# Nanobody variants against a putative acetyltransferase

The target is a putative acetyltransferase from Actinomycetes.

Target sequence: MNPLISDRLRLRELRDEDLTDLVAWWQDPEVSISQGMGPLHPRPAAAIAEQFRAWCSNQGNDAGLVVTSREDGTVLGHVALFGATVHSRAATFAIMIGPPHQGRGYGTEATRLMLRYGFAELGLHRIQLGVMAYNERGIAAYKKAGFVEEGRAREAVHRNGTWYDQVHMGILAHEWQTTTSPTT

Starting nanobody, numbered sequentially along the chain: EVQLLESGGGEVQPGGSLRLSCAASGFTFSTAFMSWYRQAPGKQREWVSIIYNSGYAEYAESVKGRFTISRDNAKNTLYLQMSSLRAEDTAVYYCARINPFSFYSGDDDADYWGQGTLVTVKP

Computed backbone of the complex, before any changes:
Amino acid sequence: MNPLISDRLRLRELRDEDLTDLVAWWQDPEVSISQGMGPLHPRPAAAIAEQFRAWCSNQGNDAGLVVTSREDGTVLGHVALFGATVHSRAATFAIMIGPPHQGRGYGTEATRLMLRYGFAELGLHRIQLGVMAYNERGIAAYKKAGFVEEGRAREAVHRNGTWYDQVHMGILAHEWQTTTSPTT
Amino acid sequence: EVQLLESGGGEVQPGGSLRLSCAASGFTFSTAFMSWYRQAPGKQREWVSIIYNSGYAEYAESVKGRFTISRDNAKNTLYLQMSSLRAEDTAVYYCARINPFSFYSGDDDADYWGQGTLVTVKP
């Protein structure tokens, strides 16, 4: 069983040629606004590239991987599990699907694949995330992948003069096992 | 335990130079992003500079061309070489460790701070 392959996707290590697309997408305001956590800070491309290299170093308990198409190897985005500790075996999930590749179900499929990797290969107990309440597409995709809403931080994020809620979601290893492998 | 100890602060005339040091312990220094921040009396703390694992560096516009951040991974030490100092550079300077994933999650905070070292530039 390869825990890094789904029907249409391969999760793999970062390569230097991926950075052109990933950096450009990361700086796209549509991506930055949907993530919604901090201020929009334009930064040099080299600094963003350093961030992706660090995110994808895969040292310790954190993991960062490039989402690619199995059909032609096209870079589609990035996924990460971070903030993990050995004691709690919990990590935070993050995903970016490049704007040209959105709306094709890749986000849900990559999320499911990273959940399998996190639970089955990394042995996590819990995977969690935060998402802006206005990101209805993201919330729906996370629910399809098995995430459960756990709470809401009211007016937790400031964006362009307005305060927005952040929705917190989580999924537990036994919940994942029940939905994906009922016979095993 | 993570510890960051700044040194090298002091009093200097305008146009002068100082080098700040930050001795780090309790973590793998060579894989960490490291930053300098400063806080002038009565003002909010502001970012000054960051250095990444590779040695690539960024600077606040107010210090660009005058300050140089560097690191010595063999000595677990972060440096800030300050030159052409101005009265507005008077502040307590803090060494900080940056979690690379803070940029992904939108959390901009350093996860560990030093106690600070005072730099005073005479008016």

All structures and binding effects described here are computed predictions, not experimental measurements.

## 1. Tyr104→Phe

With the starting nanobody as the reference, what does Tyr104→Phe in CDR3 do?

Result: Predicted affinity decreases. Tyr104 lies against target Trp26, Trp55, His78 and Ala94 and hydrogen-bonds to His78. Phenylalanine, lacking the hydroxyl, loses His78 and picks up target Phe82, while binder Phe103 trades target Arg43 and Gln51 for Trp26, Ser32 and Gln35. The hydroxyl may help hold the loop in place.

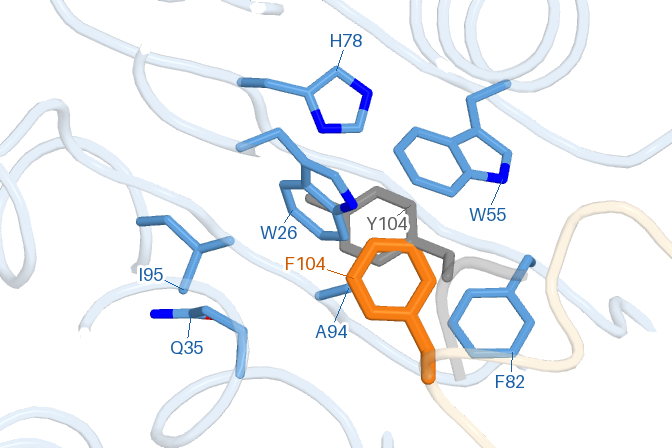
Tyr104→Phe, old side chain gray and new orange, with target residues including Trp26, Trp55 and His78 in blue. Here and below, any dashes link polar atoms that lie close in one sampled model; the description keeps to bonds found in a majority of the models.

## 2. Gly106→Asn

How does Gly106→Asn in CDR3 fare?

Result: The mutation is predicted to be tolerated, with essentially no change, and the reference keeps glycine. Both residues only graze target Met37 and Gly38, so the added amide seems to find no useful partner.

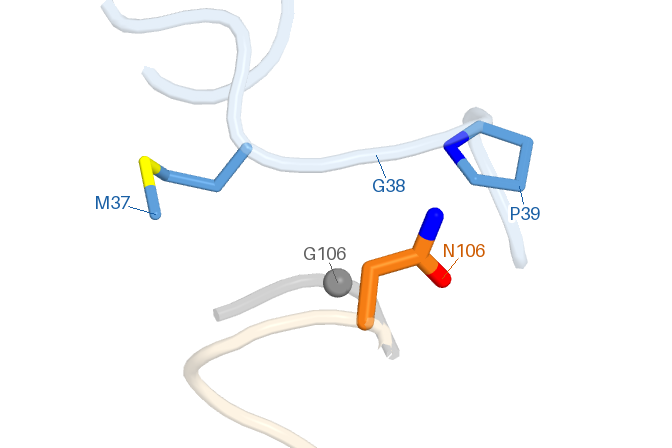
Gly106→Asn with target Met37, Gly38 and Pro39.

## 3. Gly106→Leu

What about Gly106→Leu at the same position?

Result: The calculation disfavors it. Glycine's light contact with target Met37 and Gly38 gives way to a design that cannot be placed reliably. Since asparagine is tolerated, the difficulty may be leucine's nonpolar bulk rather than a strict need for glycine.

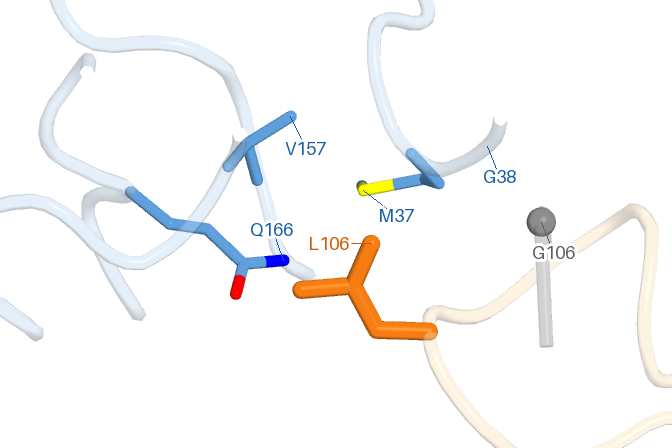
Gly106→Leu laid onto the reference pose, with target Met37, Gly38, Val157 and Gln166.

## 4. Thr31→Lys

What follows from Thr31→Lys in CDR1?

Result: Predicted affinity increases, and this design becomes the reference. Threonine hardly reaches Gln59 in a target loop, whereas lysine rests against it and forms a hydrogen bond. The longer reach plausibly explains the gain, which comes despite binder Phe103 losing contact with target Arg43.

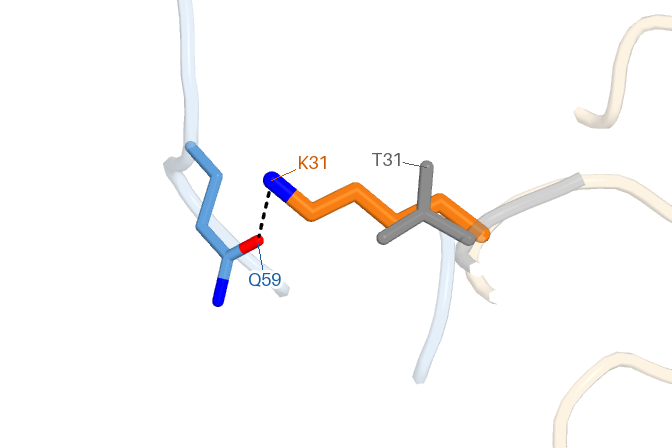
Thr31→Lys with target Gln59.

## 5. Tyr52→Ile

How does Tyr52→Ile in CDR2 compare with the reference?

Result: It is predicted to be severely damaging. Tyr52 hydrogen-bonds to target Arg43 and lies against the helix residues Ala47 and Glu50. Isoleucine yields no dependable binding geometry, probably because it supplies neither the flat ring nor the hydroxyl.

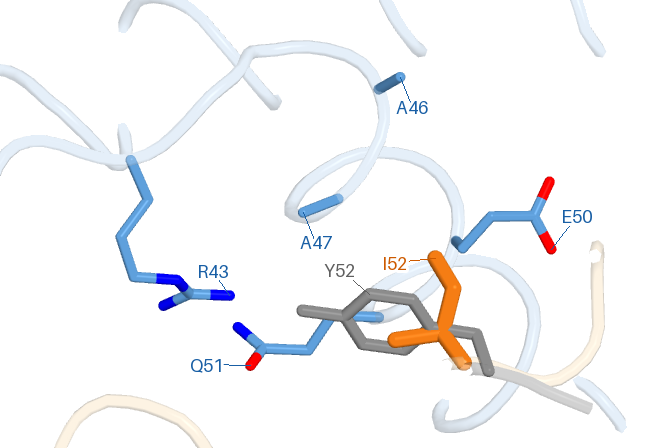
Tyr52→Ile with target Arg43, Ala47, Glu50 and Gln51.

## 6. Glu58→Tyr

What is the effect of Glu58→Tyr in CDR2?

Result: Predicted affinity decreases sharply. Glu58 forms a salt bridge with target Arg43 and touches Pro44 and Ala47, while the tyrosine design has an uncertain placement. A bulky neutral ring cannot replace the charge pairing, a likely reason for the loss.

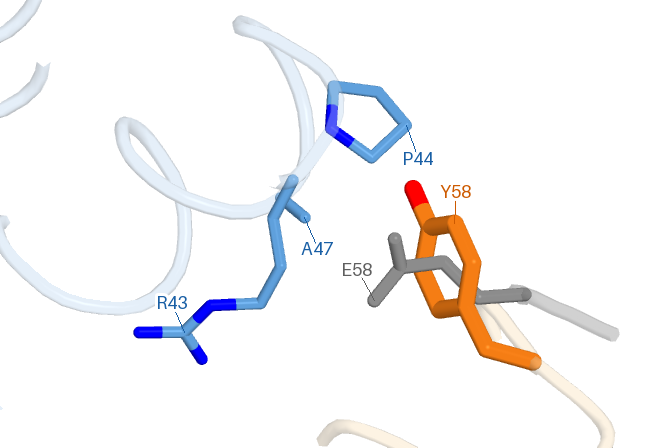
Glu58→Tyr with target Arg43, Pro44 and Ala47.

## 7. Tyr56→Val

What happens with Tyr56→Val in CDR2?

Result: This design is disfavored by the calculation. Tyrosine spans Ala46, Ala47 and Glu50 on the target helix, but valine reaches only Ala46. Binder Phe103 regains target Arg43, apparently too little to offset the reduced coverage.

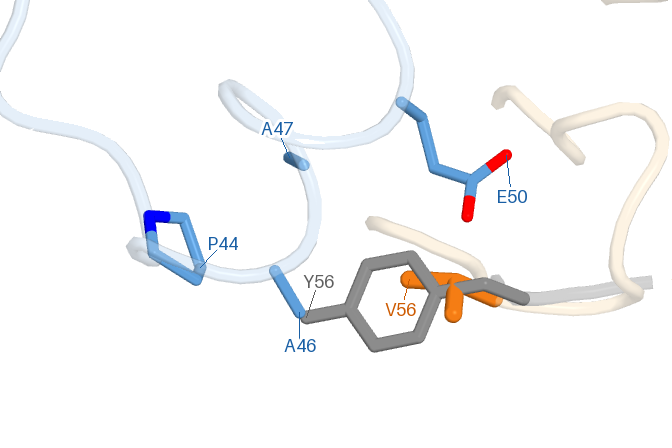
Tyr56→Val with target Pro44, Ala46, Ala47 and Glu50.

## 8. Tyr56→Leu

And how does Tyr56→Leu fare?

Result: Predicted affinity decreases, so tyrosine stays. Leucine retains target Ala46 and Ala47 but misses Glu50, and binder Phe103 again picks up target Arg43. An aliphatic side chain seems a poorer match for this helical surface than a broad ring.

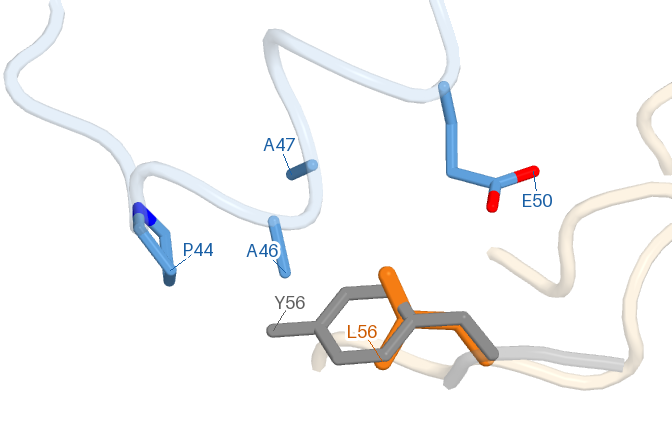
Tyr56→Leu with target Pro44, Ala46, Ala47 and Glu50.

## 9. Asn53→Pro

What does Asn53→Pro in CDR2 do?

Result: It is predicted to be advantageous and joins Lys31 in the reference. Either residue only brushes target Glu50, and the changes occur around it. Binder Phe33 gains contact with that glutamate, binder Ser54 adds a backbone hydrogen bond to it, and binder Tyr52 hydrogen-bonds to target Gln51.

In exchange, binder Lys31 loses its hydrogen bond to target Gln59, Phe33 leaves target Gln51, and Tyr56 leaves target Ala46. Proline restricts the backbone and may hold CDR2 in a shape that suits the helix.

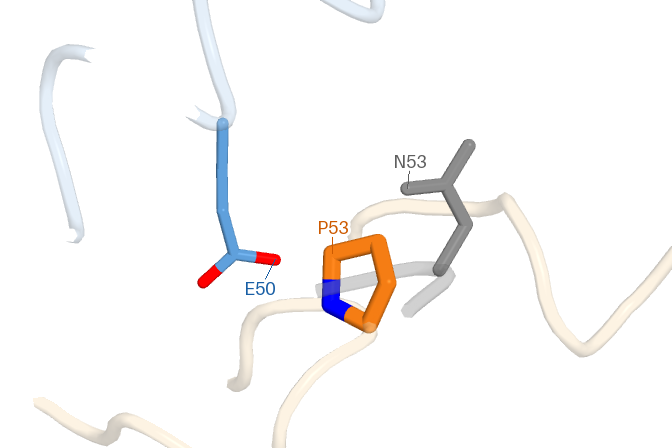
Asn53→Pro with target Glu50.

## 10. Phe101→Ile

How does the design respond to Phe101→Ile in CDR3?

Result: The calculation strongly disfavors it. Phe101 sits against target Trp55, Asp62 and Phe82, and no convincing complex emerges with isoleucine. A shorter, branched side chain probably cannot reproduce the ring's fit against aromatic neighbors.

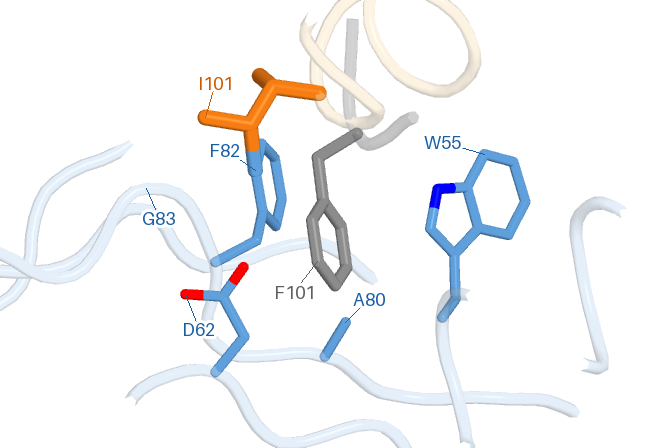
Phe101→Ile with target Trp55, Asp62 and Phe82.

## 11. Tyr56→Ala

With Pro53 now present, what does Tyr56→Ala do?

Result: Predicted affinity decreases greatly. In this reference, Tyr56 covers target Pro44 and Ala47, whereas the alanine design has no reliable pose. Together with valine and leucine, this suggests that the position needs a large contact surface, which a methyl group cannot offer.

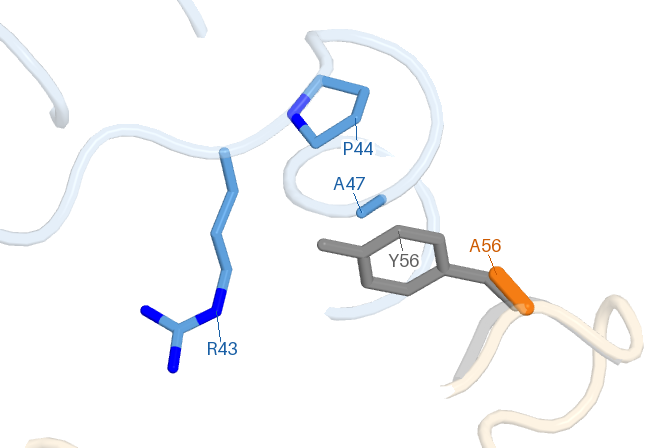
Tyr56→Ala laid onto the reference pose, with target Arg43, Pro44 and Ala47.

## 12. Asp108→Gly

What is the outcome of Asp108→Gly in CDR3?

Result: The mutation is favored by the calculation and is carried forward with Lys31 and Pro53. Neither residue contacts the target consistently. However, neighboring binder Asp107 now touches and hydrogen-bonds to target His41 and forms a salt bridge with target Arg43, while binder Phe33 recovers target Gln51. The benefit appears indirect: added flexibility, or removal of an adjacent negative charge, may let Asp107 reach its partners.

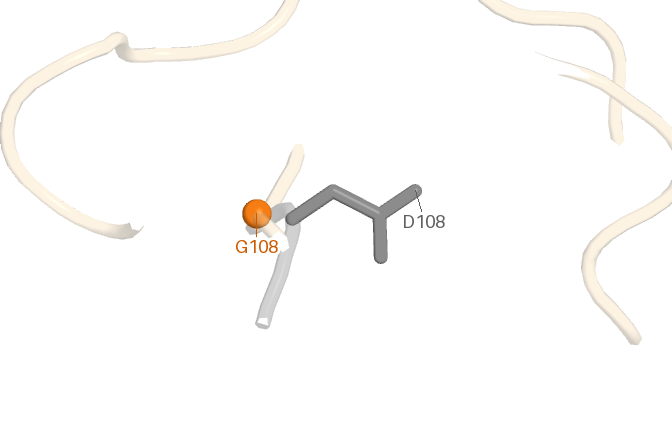
Asp108→Gly, with no target residue close enough to be drawn.

## 13. Phe103→Asn

How does Phe103→Asn in CDR3 compare?

Result: A large decrease in affinity is predicted. Phe103 here rests on target Gln51 and Trp55. The asparagine design cannot be positioned with confidence, and its small polar amide presumably fails to cover the surface that the ring buries.

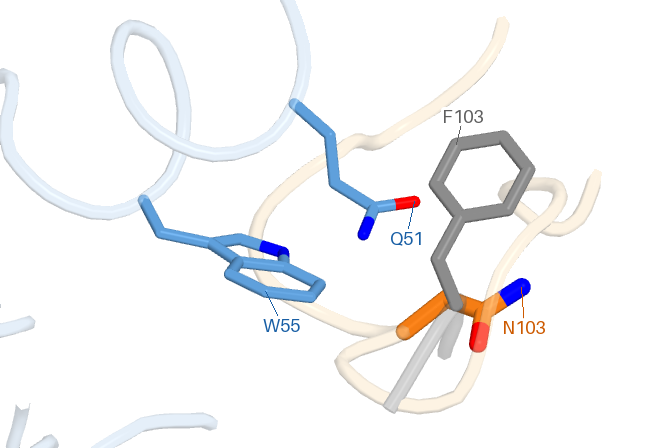
Phe103→Asn with target Gln51 and Trp55.

## 14. Tyr104→Asp

What follows from Tyr104→Asp in CDR3?

Result: The mutation is predicted to be highly damaging. Tyr104 now nestles among target Trp26, Trp55, His78, Ala80, Phe82 and Ala94, still hydrogen-bonded to His78. Aspartate gives no trustworthy pose. Losing the ring and bringing a charge into a largely nonpolar site are both likely costs.

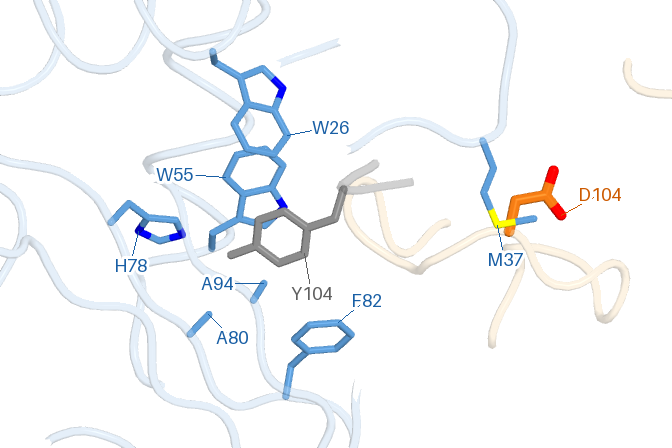
Tyr104→Asp laid onto the reference pose, with target Trp26, Trp55, His78 and Phe82.

## 15. Tyr104→Ser

What about Tyr104→Ser?

Result: It is strongly disfavored by the calculation. Tyrosine's fit among the target's aromatic residues gives way to an unresolved binding mode. Serine is neutral, so charge alone is unlikely to explain the losses here. The milder penalty for phenylalanine, though on an earlier reference, suggests that the ring matters most and its hydroxyl adds to the fit.

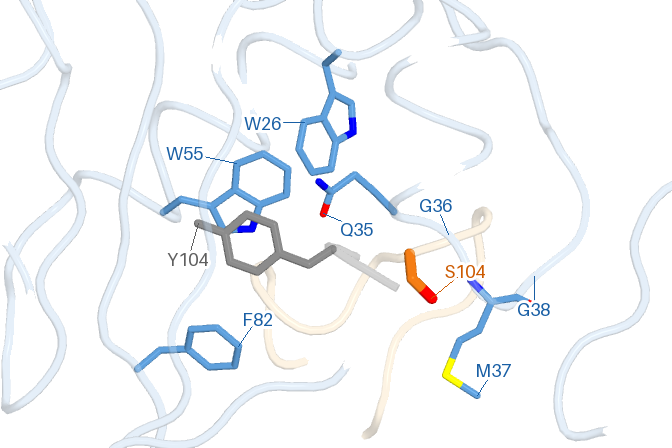
Tyr104→Ser laid onto the reference pose, with target Trp26, Met37, Trp55 and Phe82.

## 16. Ser105→Gly

What does Ser105→Gly in CDR3 do?

Result: Predicted affinity decreases, and serine stays. Ser105 leans on target Met37 and makes a backbone-to-backbone hydrogen bond with target Gly38. Glycine loses that packing and bonds to the Met37 backbone instead.

Binder Tyr56 regains target Ala46, but Tyr52 loses its hydrogen bond to target Gln51, Ser54 its backbone bond to target Glu50, and Glu58 its packing against target Arg43. Serine may therefore help seat the wider interface.

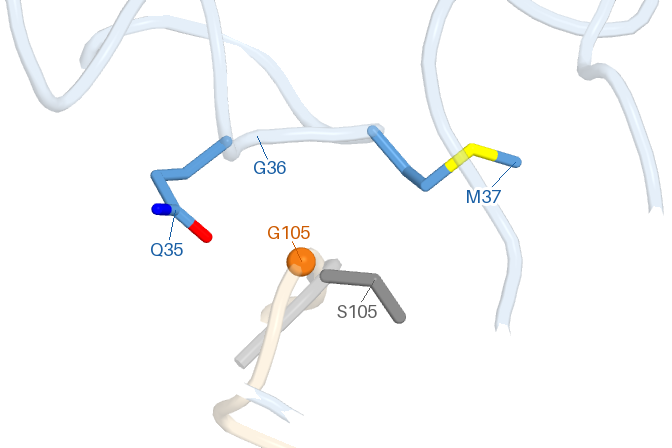
Ser105→Gly with target Gln35, Gly36 and Met37.

## The resulting design

The best design of the series combines Thr31→Lys, Asn53→Pro and Asp108→Gly. The calculation strongly favors it over the start and models its interface with confidence.

Final sequence: EVQLLESGGGEVQPGGSLRLSCAASGFTFSKAFMSWYRQAPGKQREWVSIIYPSGYAEYAESVKGRFTISRDNAKNTLYLQMSSLRAEDTAVYYCARINPFSFYSGDGDADYWGQGTLVTVKP

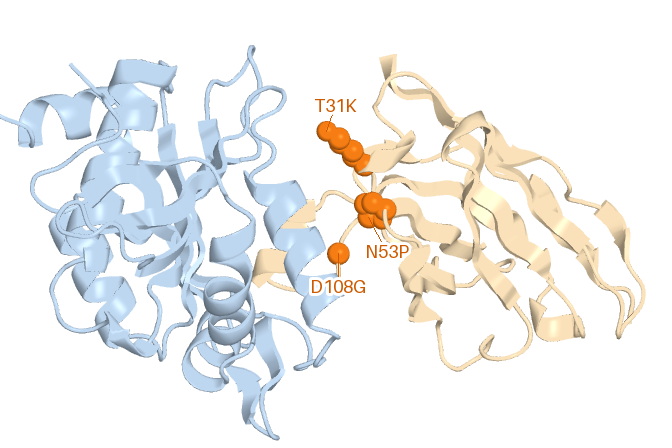
The whole complex, target pale blue and binder pale orange, with the mutated residues Lys31, Pro53 and Gly108 as orange spheres.

## What this target wants from a binder

In CDR3, the predictions favor aromatic rings around target Trp55: binder Phe101, Phe103 and Tyr104, the last also hydrogen-bonding to target His78. They also favor binder Ser105 beside target Met37 and Gly38. In CDR2, they favor Tyr52 and Tyr56 along the target helix and an acidic Glu58 facing target Arg43.

Around this core, the calculation prefers a long polar lysine at binder position 31, although its hydrogen bond does not persist, along with proline at 53 and glycine at 108, which seem to act through their neighbors. It disfavors replacing these interface rings with aliphatic or small polar side chains, removing the Tyr104 hydroxyl, and placing tyrosine at 58, glycine at 105 or leucine at 106.